# Mutants of a minibinder against human thioredoxin domain-containing protein 11

The target was the thioredoxin domain of human thioredoxin domain-containing protein 11.

Target sequence: IPAKPPVSFFSLRSPVLDLFQGQLDYAEYVRRDSEVVLLFFYAPWCGQSIAARAEIEQAASRLSDQVLFVAINCWWNQGKCRKQKHFFYFPVIYLYHRSFGPIEYKGPMSAVYIEKFVRRVMK

Starting binder: GLTIEEHKQRVRELKRAKRQAQRRLAEHRRQARGRGQEPSEEIVVQAEKLINRLQRLIEGHKRSVVALKAAAQ

In silico complex, binder last:
């Protein structure tokens, strides 16, 4: 069964940089040189990723002047993310801070808790 | 922090990434014109966001180089 071509997962007007073609190399360039980045690895069919979408957009709107939100489609077979990452579940959320290295967010999928987590790490 | 030369190397790498993104966007637009179609808004917007972010990172490194040179005087 042929796979459908990838499409945008997040609103085009949101501050989320949505790498829906799985462009892991661009995500790495942006992450490496930004002070604080939240990476959201998703599969577009995944119910938990879909449920998280609005919460991530809300958190991004509240934090966009301090944190770069980058989302990556990690399911499209032709994308670098799919080829190089072997996630067993979605979504996967990492907060990258230049001083602390990556921290995985495993808390509730709620914009309020995501914002609290980010602000605590940033102190 | 990074040295002046490390900042300059990051600028070279980011400029290469930006040029690649620009070429891919231009190619997408050419292909759409060849089919008599409008380019995909999703691809154009994503590419423009990416290109703009890469440019901001380049300028940040350039500012760091200027600041480090001034501090060395």
């Amino acid at each position: 069964i042929p796979a459908k071509p990838p499409v945008s997962f997040f609103s085009l007007r949101s501050p989320v940089l949505d790498l829906f073609q799985g462009q892991l190399d661009y995500a790495e360039y942006v992450r490496r040189d930004s002070e604080v980045v939240l990476l959201f690895f998703y599969a577009p069919w995944c119910g938990q990723s879909i449920a998280a979408r609005a919460e991530i957009e809300q958190a991004a709107s509240r934090l966009s002047d301090q944190v770069l939100f980058v989302a990556i489609n990690c399911w499209w077979n032709q994308g670098k993310c799919r080829k190089q990452k072997h996630f067993f579940y979605f979504p996967v959320i990492y907060l990258y801070h230049r001083s602390f290295g990556p921290i995985e967010y495993k808390g509730p999928m709620s914009a309020v808790y995501i914002e609290k987590f980010v602000r605590r790490v940033m102190k | 922090g990074l040295t002046i030369e490390e900042h300059k190397q990051r600028v070279r790498e980011l400029k290469r990434a930006k040029r690649q993104a620009q070429r891919r966007l231009a190619e997408h637009r050419r292909q759409a014109r060849g089919r008599g179609q409008e380019p995909s808004e999703e691809i154009v917007v994503q590419a423009e966001k990416l290109i703009n972010r890469l440019q901001r990172l380049i300028e940040g490194h350039k500012r760091s180089v200027v600041a480090l040179k001034a501090a060395a005087q």

None of these binders was made or assayed; all structures and binding effects are predictions.

## p.Glu42Ser

The p.Glu42Ser mutant was predicted to be an equivalent binder, and the starting design remained the parent. In binder helix 2, serine kept glutamate's hydrogen bond to the target's Ser8 backbone and its packing against Ser8 and Phe20, but lost Val7 and Leu12. New contacts from binder Gln46 to target Ser8, Leu12 and Asp18 may have compensated.

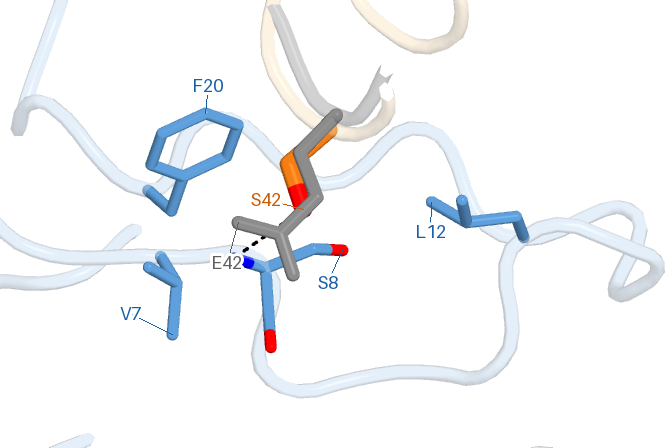
p.Glu42Ser, with the old side chain gray, the new one orange, and target Val7, Ser8, Leu12 and Phe20 blue. Dashes in these pictures mark polar contacts in a single prediction; the description keeps to bonds found in a majority of the models.

## p.Glu42Asp

With p.Glu42Asp in place, predicted engagement of the target was slightly better, and this mutant became the parent. Aspartate preserved the charge on a shorter side chain, still bonding to the target's Ser8 backbone and touching Ser8 and Phe20, though no longer Val7 or Leu12. Serine had made the same contacts, so these did not explain the gain.

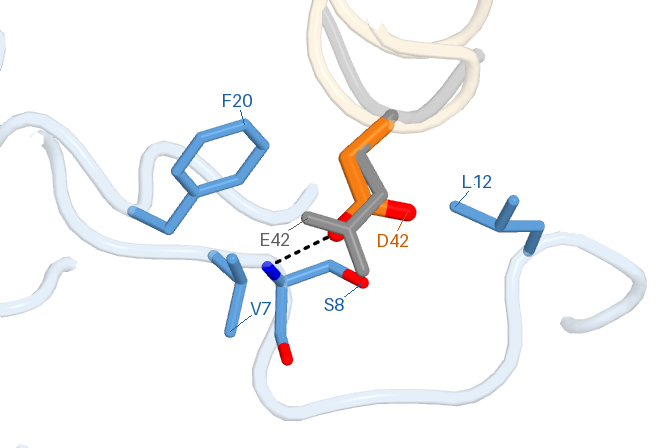
p.Glu42Asp beside target Val7, Ser8, Leu12 and Phe20.

## p.Ala17Pro/p.His61Phe

Modelling indicated that p.Ala17Pro/p.His61Phe weakened the interface. Binder Pro17 still lay against target Tyr26 and Tyr29, and a backbone hydrogen bond to Tyr26 shifted to it from binder Ala21. Binder Phe61 touched target Asp33 without histidine's hydrogen bond. Either that loss or proline straining helix 1 could have been responsible.

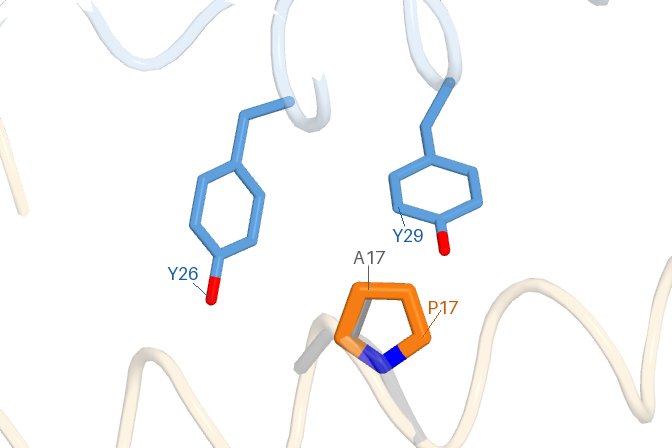
p.Ala17Pro beside target Tyr26 and Tyr29.

## p.Ala17Val/p.Gln46Met

The p.Ala17Val/p.Gln46Met mutant was predicted to outperform the parent and replaced it. Binder Val17 presented more nonpolar surface to target Tyr26 and Tyr29. In helix 2, Gln46 had packed only against target Phe20, whereas the flexible, hydrophobic methionine also reached Asp18, Leu19 and Gln23. Broader packing plausibly helped, although neither mutation was examined alone.

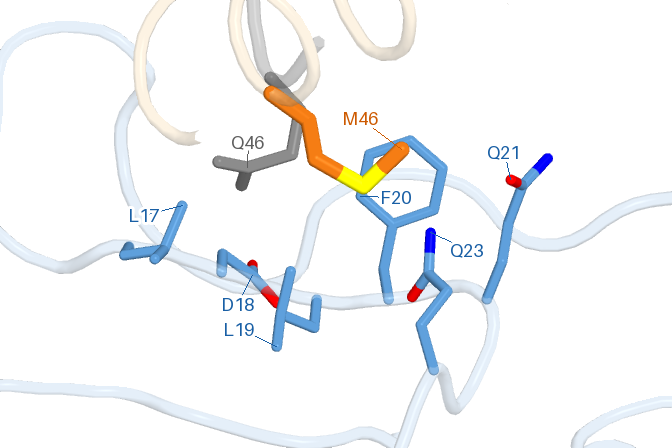
p.Gln46Met beside target Asp18, Leu19, Phe20 and Gln23.

## p.Asp42Ser

For p.Asp42Ser, the computed verdict was a large loss. Binder Asp42 had bonded to the target's Ser8 backbone and rested against Ser8 and Phe20; the mutant could not be placed reliably. Serine had been tolerated in the starting design, suggesting that its effect depended on the surrounding sequence.

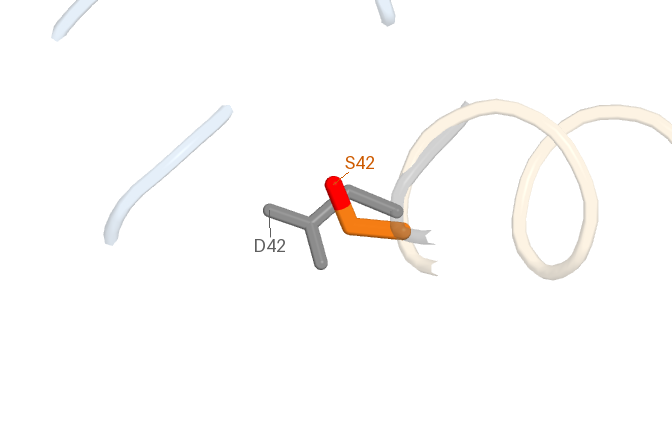
p.Asp42Ser, with the parent superimposed on the new pose and no target residue near enough to draw.

## p.Ile43Val/p.Arg53Ile

Once p.Ile43Val/p.Arg53Ile was introduced, the predicted interaction persisted at similar strength, and the parent was retained. Binder Val43 still touched target Phe20. Binder Ile53 kept arginine's contacts with target Val30 and Leu68 and added Leu17, suggesting that this nonpolar patch needed aliphatic carbon more than charge.

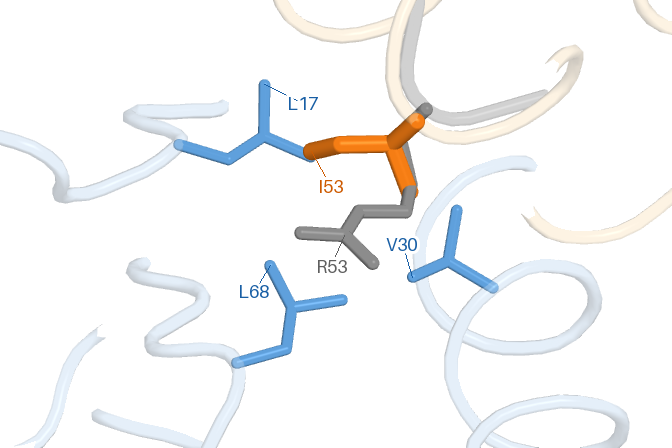
p.Arg53Ile beside target Leu17, Val30 and Leu68.

## p.Gln20Tyr/p.Leu57Lys

The p.Gln20Tyr/p.Leu57Lys mutant was predicted to be a severely impaired binder. Binder position 20 exchanged its hydrogen bond to target Tyr26 for packing. Binder Lys57 touched target Ser34, abandoning leucine's contacts with Val30 and Asp33, while binder Met46 lost target Asp18 and Gln23. Replacing nonpolar packing with a charge may have been costly, but the mutations were not separated.

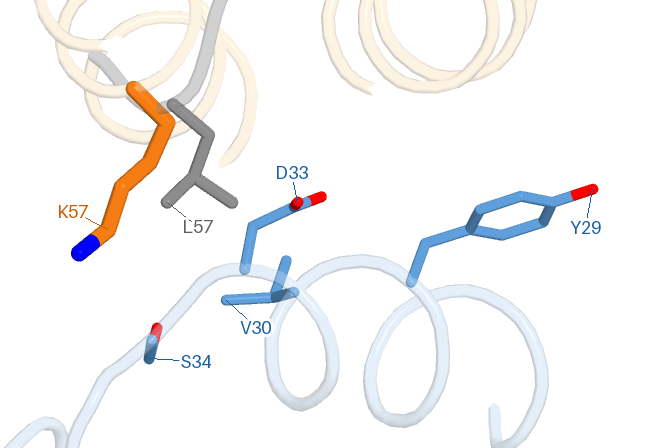
p.Leu57Lys beside target Tyr29, Val30, Asp33 and Ser34.

## p.Leu54Val/p.Leu57Ile

With p.Leu54Val/p.Leu57Ile, the modelled binder engaged the target about as well as the parent, which was kept. In helix 2, position 54 only grazed target Val30 with either residue, and Ile57 preserved packing against target Val30 and Asp33. Conserving aliphatic character apparently sufficed.

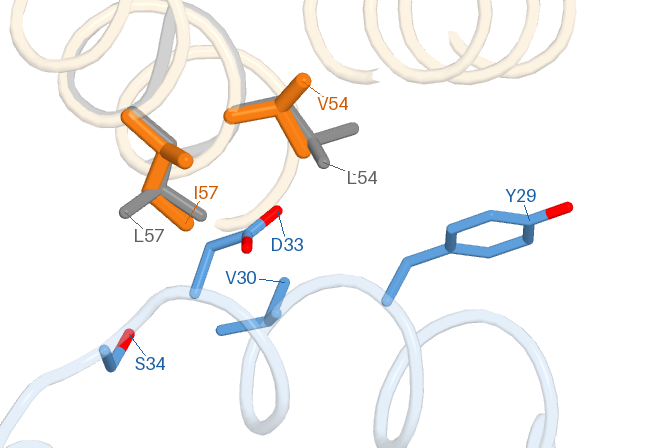
p.Leu54Val/p.Leu57Ile beside target Tyr29, Val30, Asp33 and Ser34.

## p.Arg10Asn/p.Leu50Ile

According to the model, p.Arg10Asn/p.Leu50Ile greatly weakened the interface. In the parent, binder Arg10 formed a salt bridge with target Asp33, despite lying near the like-charged Arg32, and binder Leu50 nestled against target Leu17 and Tyr26. No dependable pose emerged for the mutant, so the lost charge and altered branching both remained possible causes.

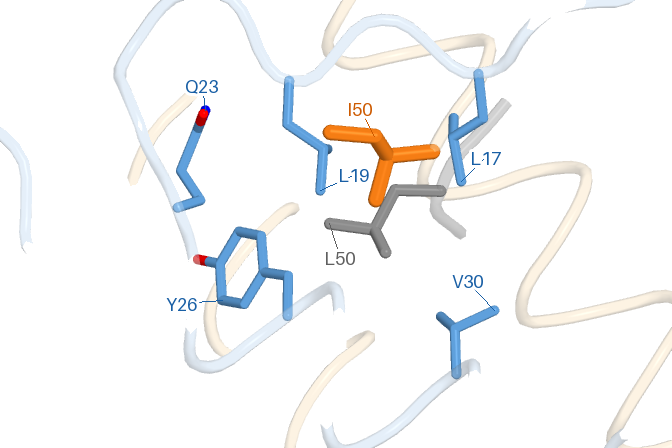
p.Leu50Ile with target Leu17, Leu19, Gln23, Tyr26 and Val30.

## p.Arg24Glu/p.Ala47Tyr

The p.Arg24Glu/p.Ala47Tyr mutant slightly outperformed the parent in the predictions and was carried forward. In helix 1, Arg24 had scarcely reached target Tyr26, whereas glutamate packed against it and formed a hydrogen bond, as suits a carboxylate near a tyrosine hydroxyl. Binder Ala21 also gained contacts with that tyrosine, while binder Gln20 lost its bond. Binder Tyr47 merely brushed target Gln21 and Tyr26, where alanine had made no stable contact. Neither mutation could be credited individually.

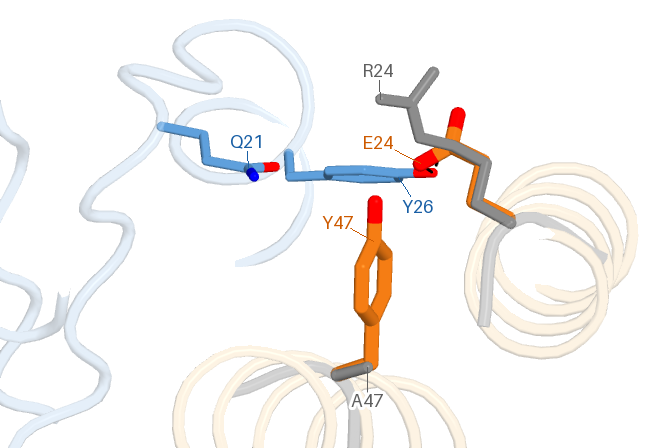
p.Arg24Glu/p.Ala47Tyr beside target Gln21 and Tyr26.

## p.Val17Leu/p.Leu50Ala

The predicted result of p.Val17Leu/p.Leu50Ala was a loss. Binder position 17 still contacted target Tyr26 and Tyr29. Binder Ala50, however, lost target Tyr26 and hardly reached target Leu17. An underfilled hydrophobic contact was a plausible cause, although the larger side chain at binder position 17 may have contributed.

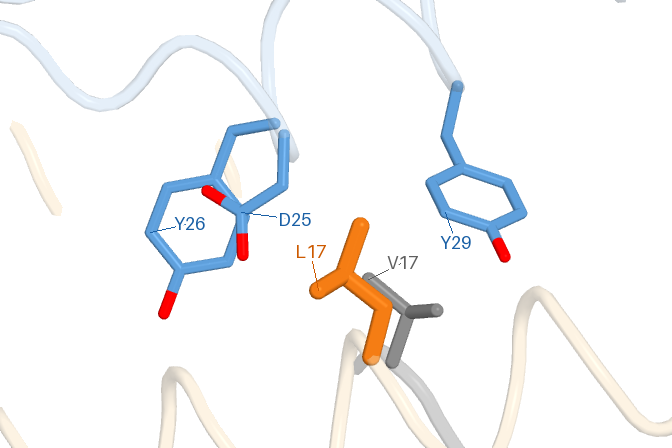
p.Val17Leu beside target Asp25, Tyr26 and Tyr29.

## p.Ile43Phe/p.His61Ser

After p.Ile43Phe/p.His61Ser was introduced, computed binding was essentially unaltered, and the parent stood. Binder position 43 traded target Phe20 for Gln21. Binder His61 had only marginal contact with target Asp33 in this parent, so serine's lack of a lasting contact probably cost little.

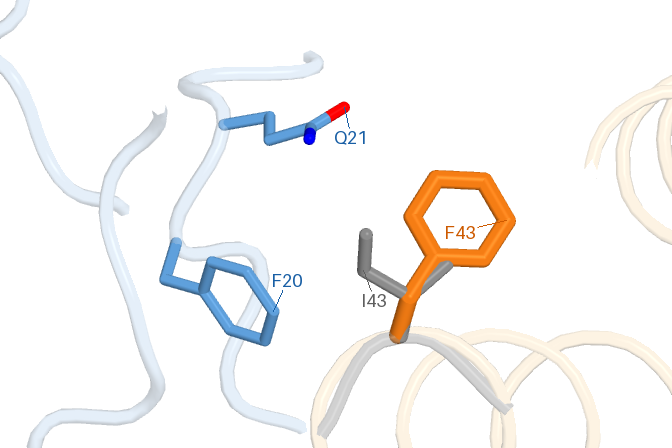
p.Ile43Phe beside target Phe20 and Gln21.

## p.Ile43Val/p.Arg53Val

The p.Ile43Val/p.Arg53Val mutant was modelled as an equivalent binder and was not adopted. Both valines preserved the earlier packing, binder position 43 against target Phe20 and position 53 against target Val30 and Leu68. Small aliphatic side chains seemed adequate for these nonpolar partners.

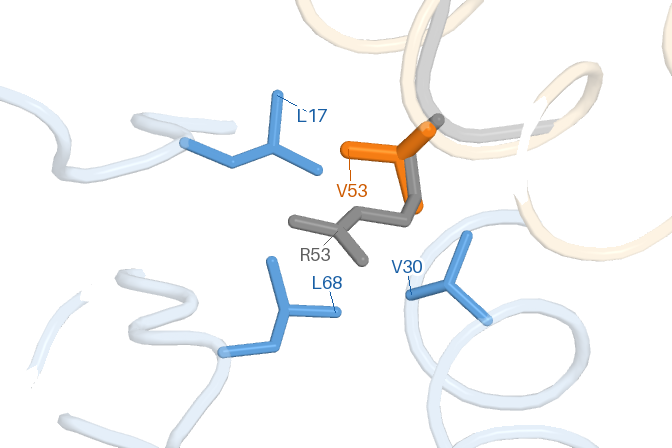
p.Arg53Val beside target Leu17, Val30 and Leu68.

## p.Arg16Ala/p.Arg53Val

With p.Arg16Ala/p.Arg53Val in place, expected binding roughly matched that of the parent, which was retained. Position 16 in helix 1 made no persistent target contact before or after, and binder Val53 again met target Val30 and Leu68. Both positive charges appeared dispensable.

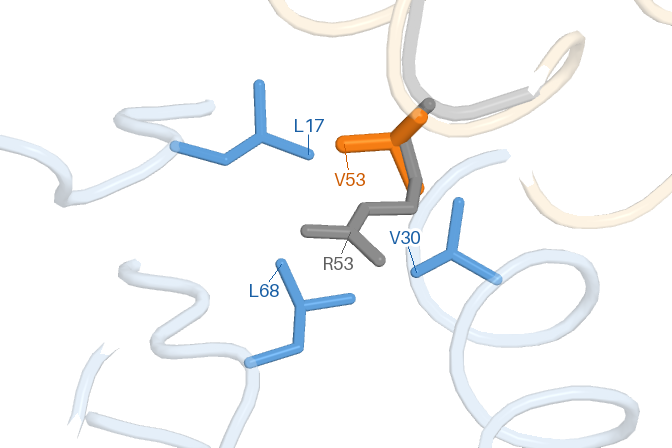
p.Arg53Val with target Leu17, Val30 and Leu68.

## p.Glu41Tyr

The computed verdict on p.Glu41Tyr was neutral, leaving the parent unchanged. Glutamate and tyrosine at this helix 2 position both leaned against target Leu12, so an aromatic ring offered no evident advantage.

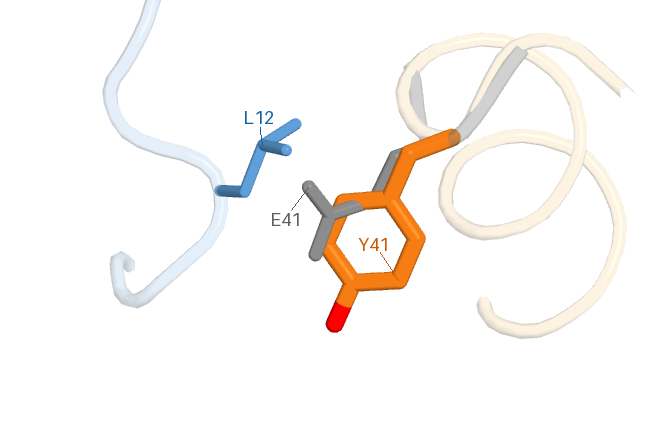
p.Glu41Tyr beside target Leu12.

## Final design and target preferences

The best design carried p.Ala17Val/p.Arg24Glu/p.Glu42Asp/p.Gln46Met/p.Ala47Tyr and was predicted to bind far better than the starting binder, with a confidently modelled interface.

Final sequence: GLTIEEHKQRVRELKRVKRQAQRELAEHRRQARGRGQEPSEDIVVMYEKLINRLQRLIEGHKRSVVALKAAAQ

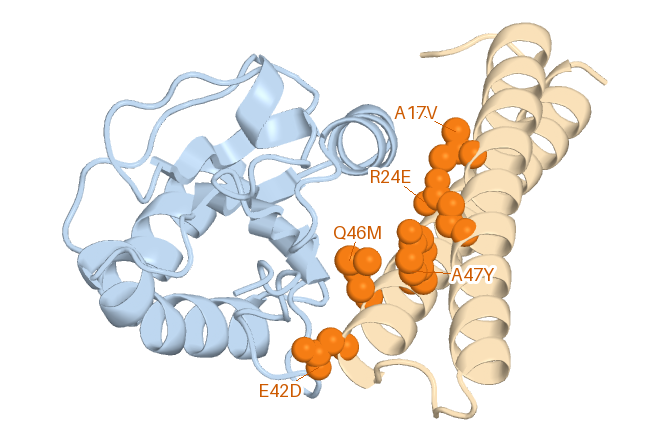
The final complex, with the target pale blue, the binder pale orange and the mutated side chains as orange spheres.

The predictions favored nonpolar packing on the target's Tyr26–Val30 helical face and Leu17–Phe20 segment, supplied by binder Val17, Met46, Leu50 and leucine or isoleucine at 57. Polar contacts surrounded it: binder Asp42 bonded to target Ser8, Glu24 to target Tyr26, and Lys49 to the target backbone at Leu12, Ser14 and Val16. Binder Arg10 and Glu13 formed salt bridges with target Asp33 and Arg32, respectively. Binder positions 16, 41, 43, 53 and 54 tolerated the substitutions tried, while 13 and 49 were never varied.

The predictions disfavored serine at binder position 42 once Val17 and Met46 were present. On the evidence of paired mutations only, they also disfavored proline at 17, shortening or rebranching Leu50, removing the charge at 10, and lysine at 57.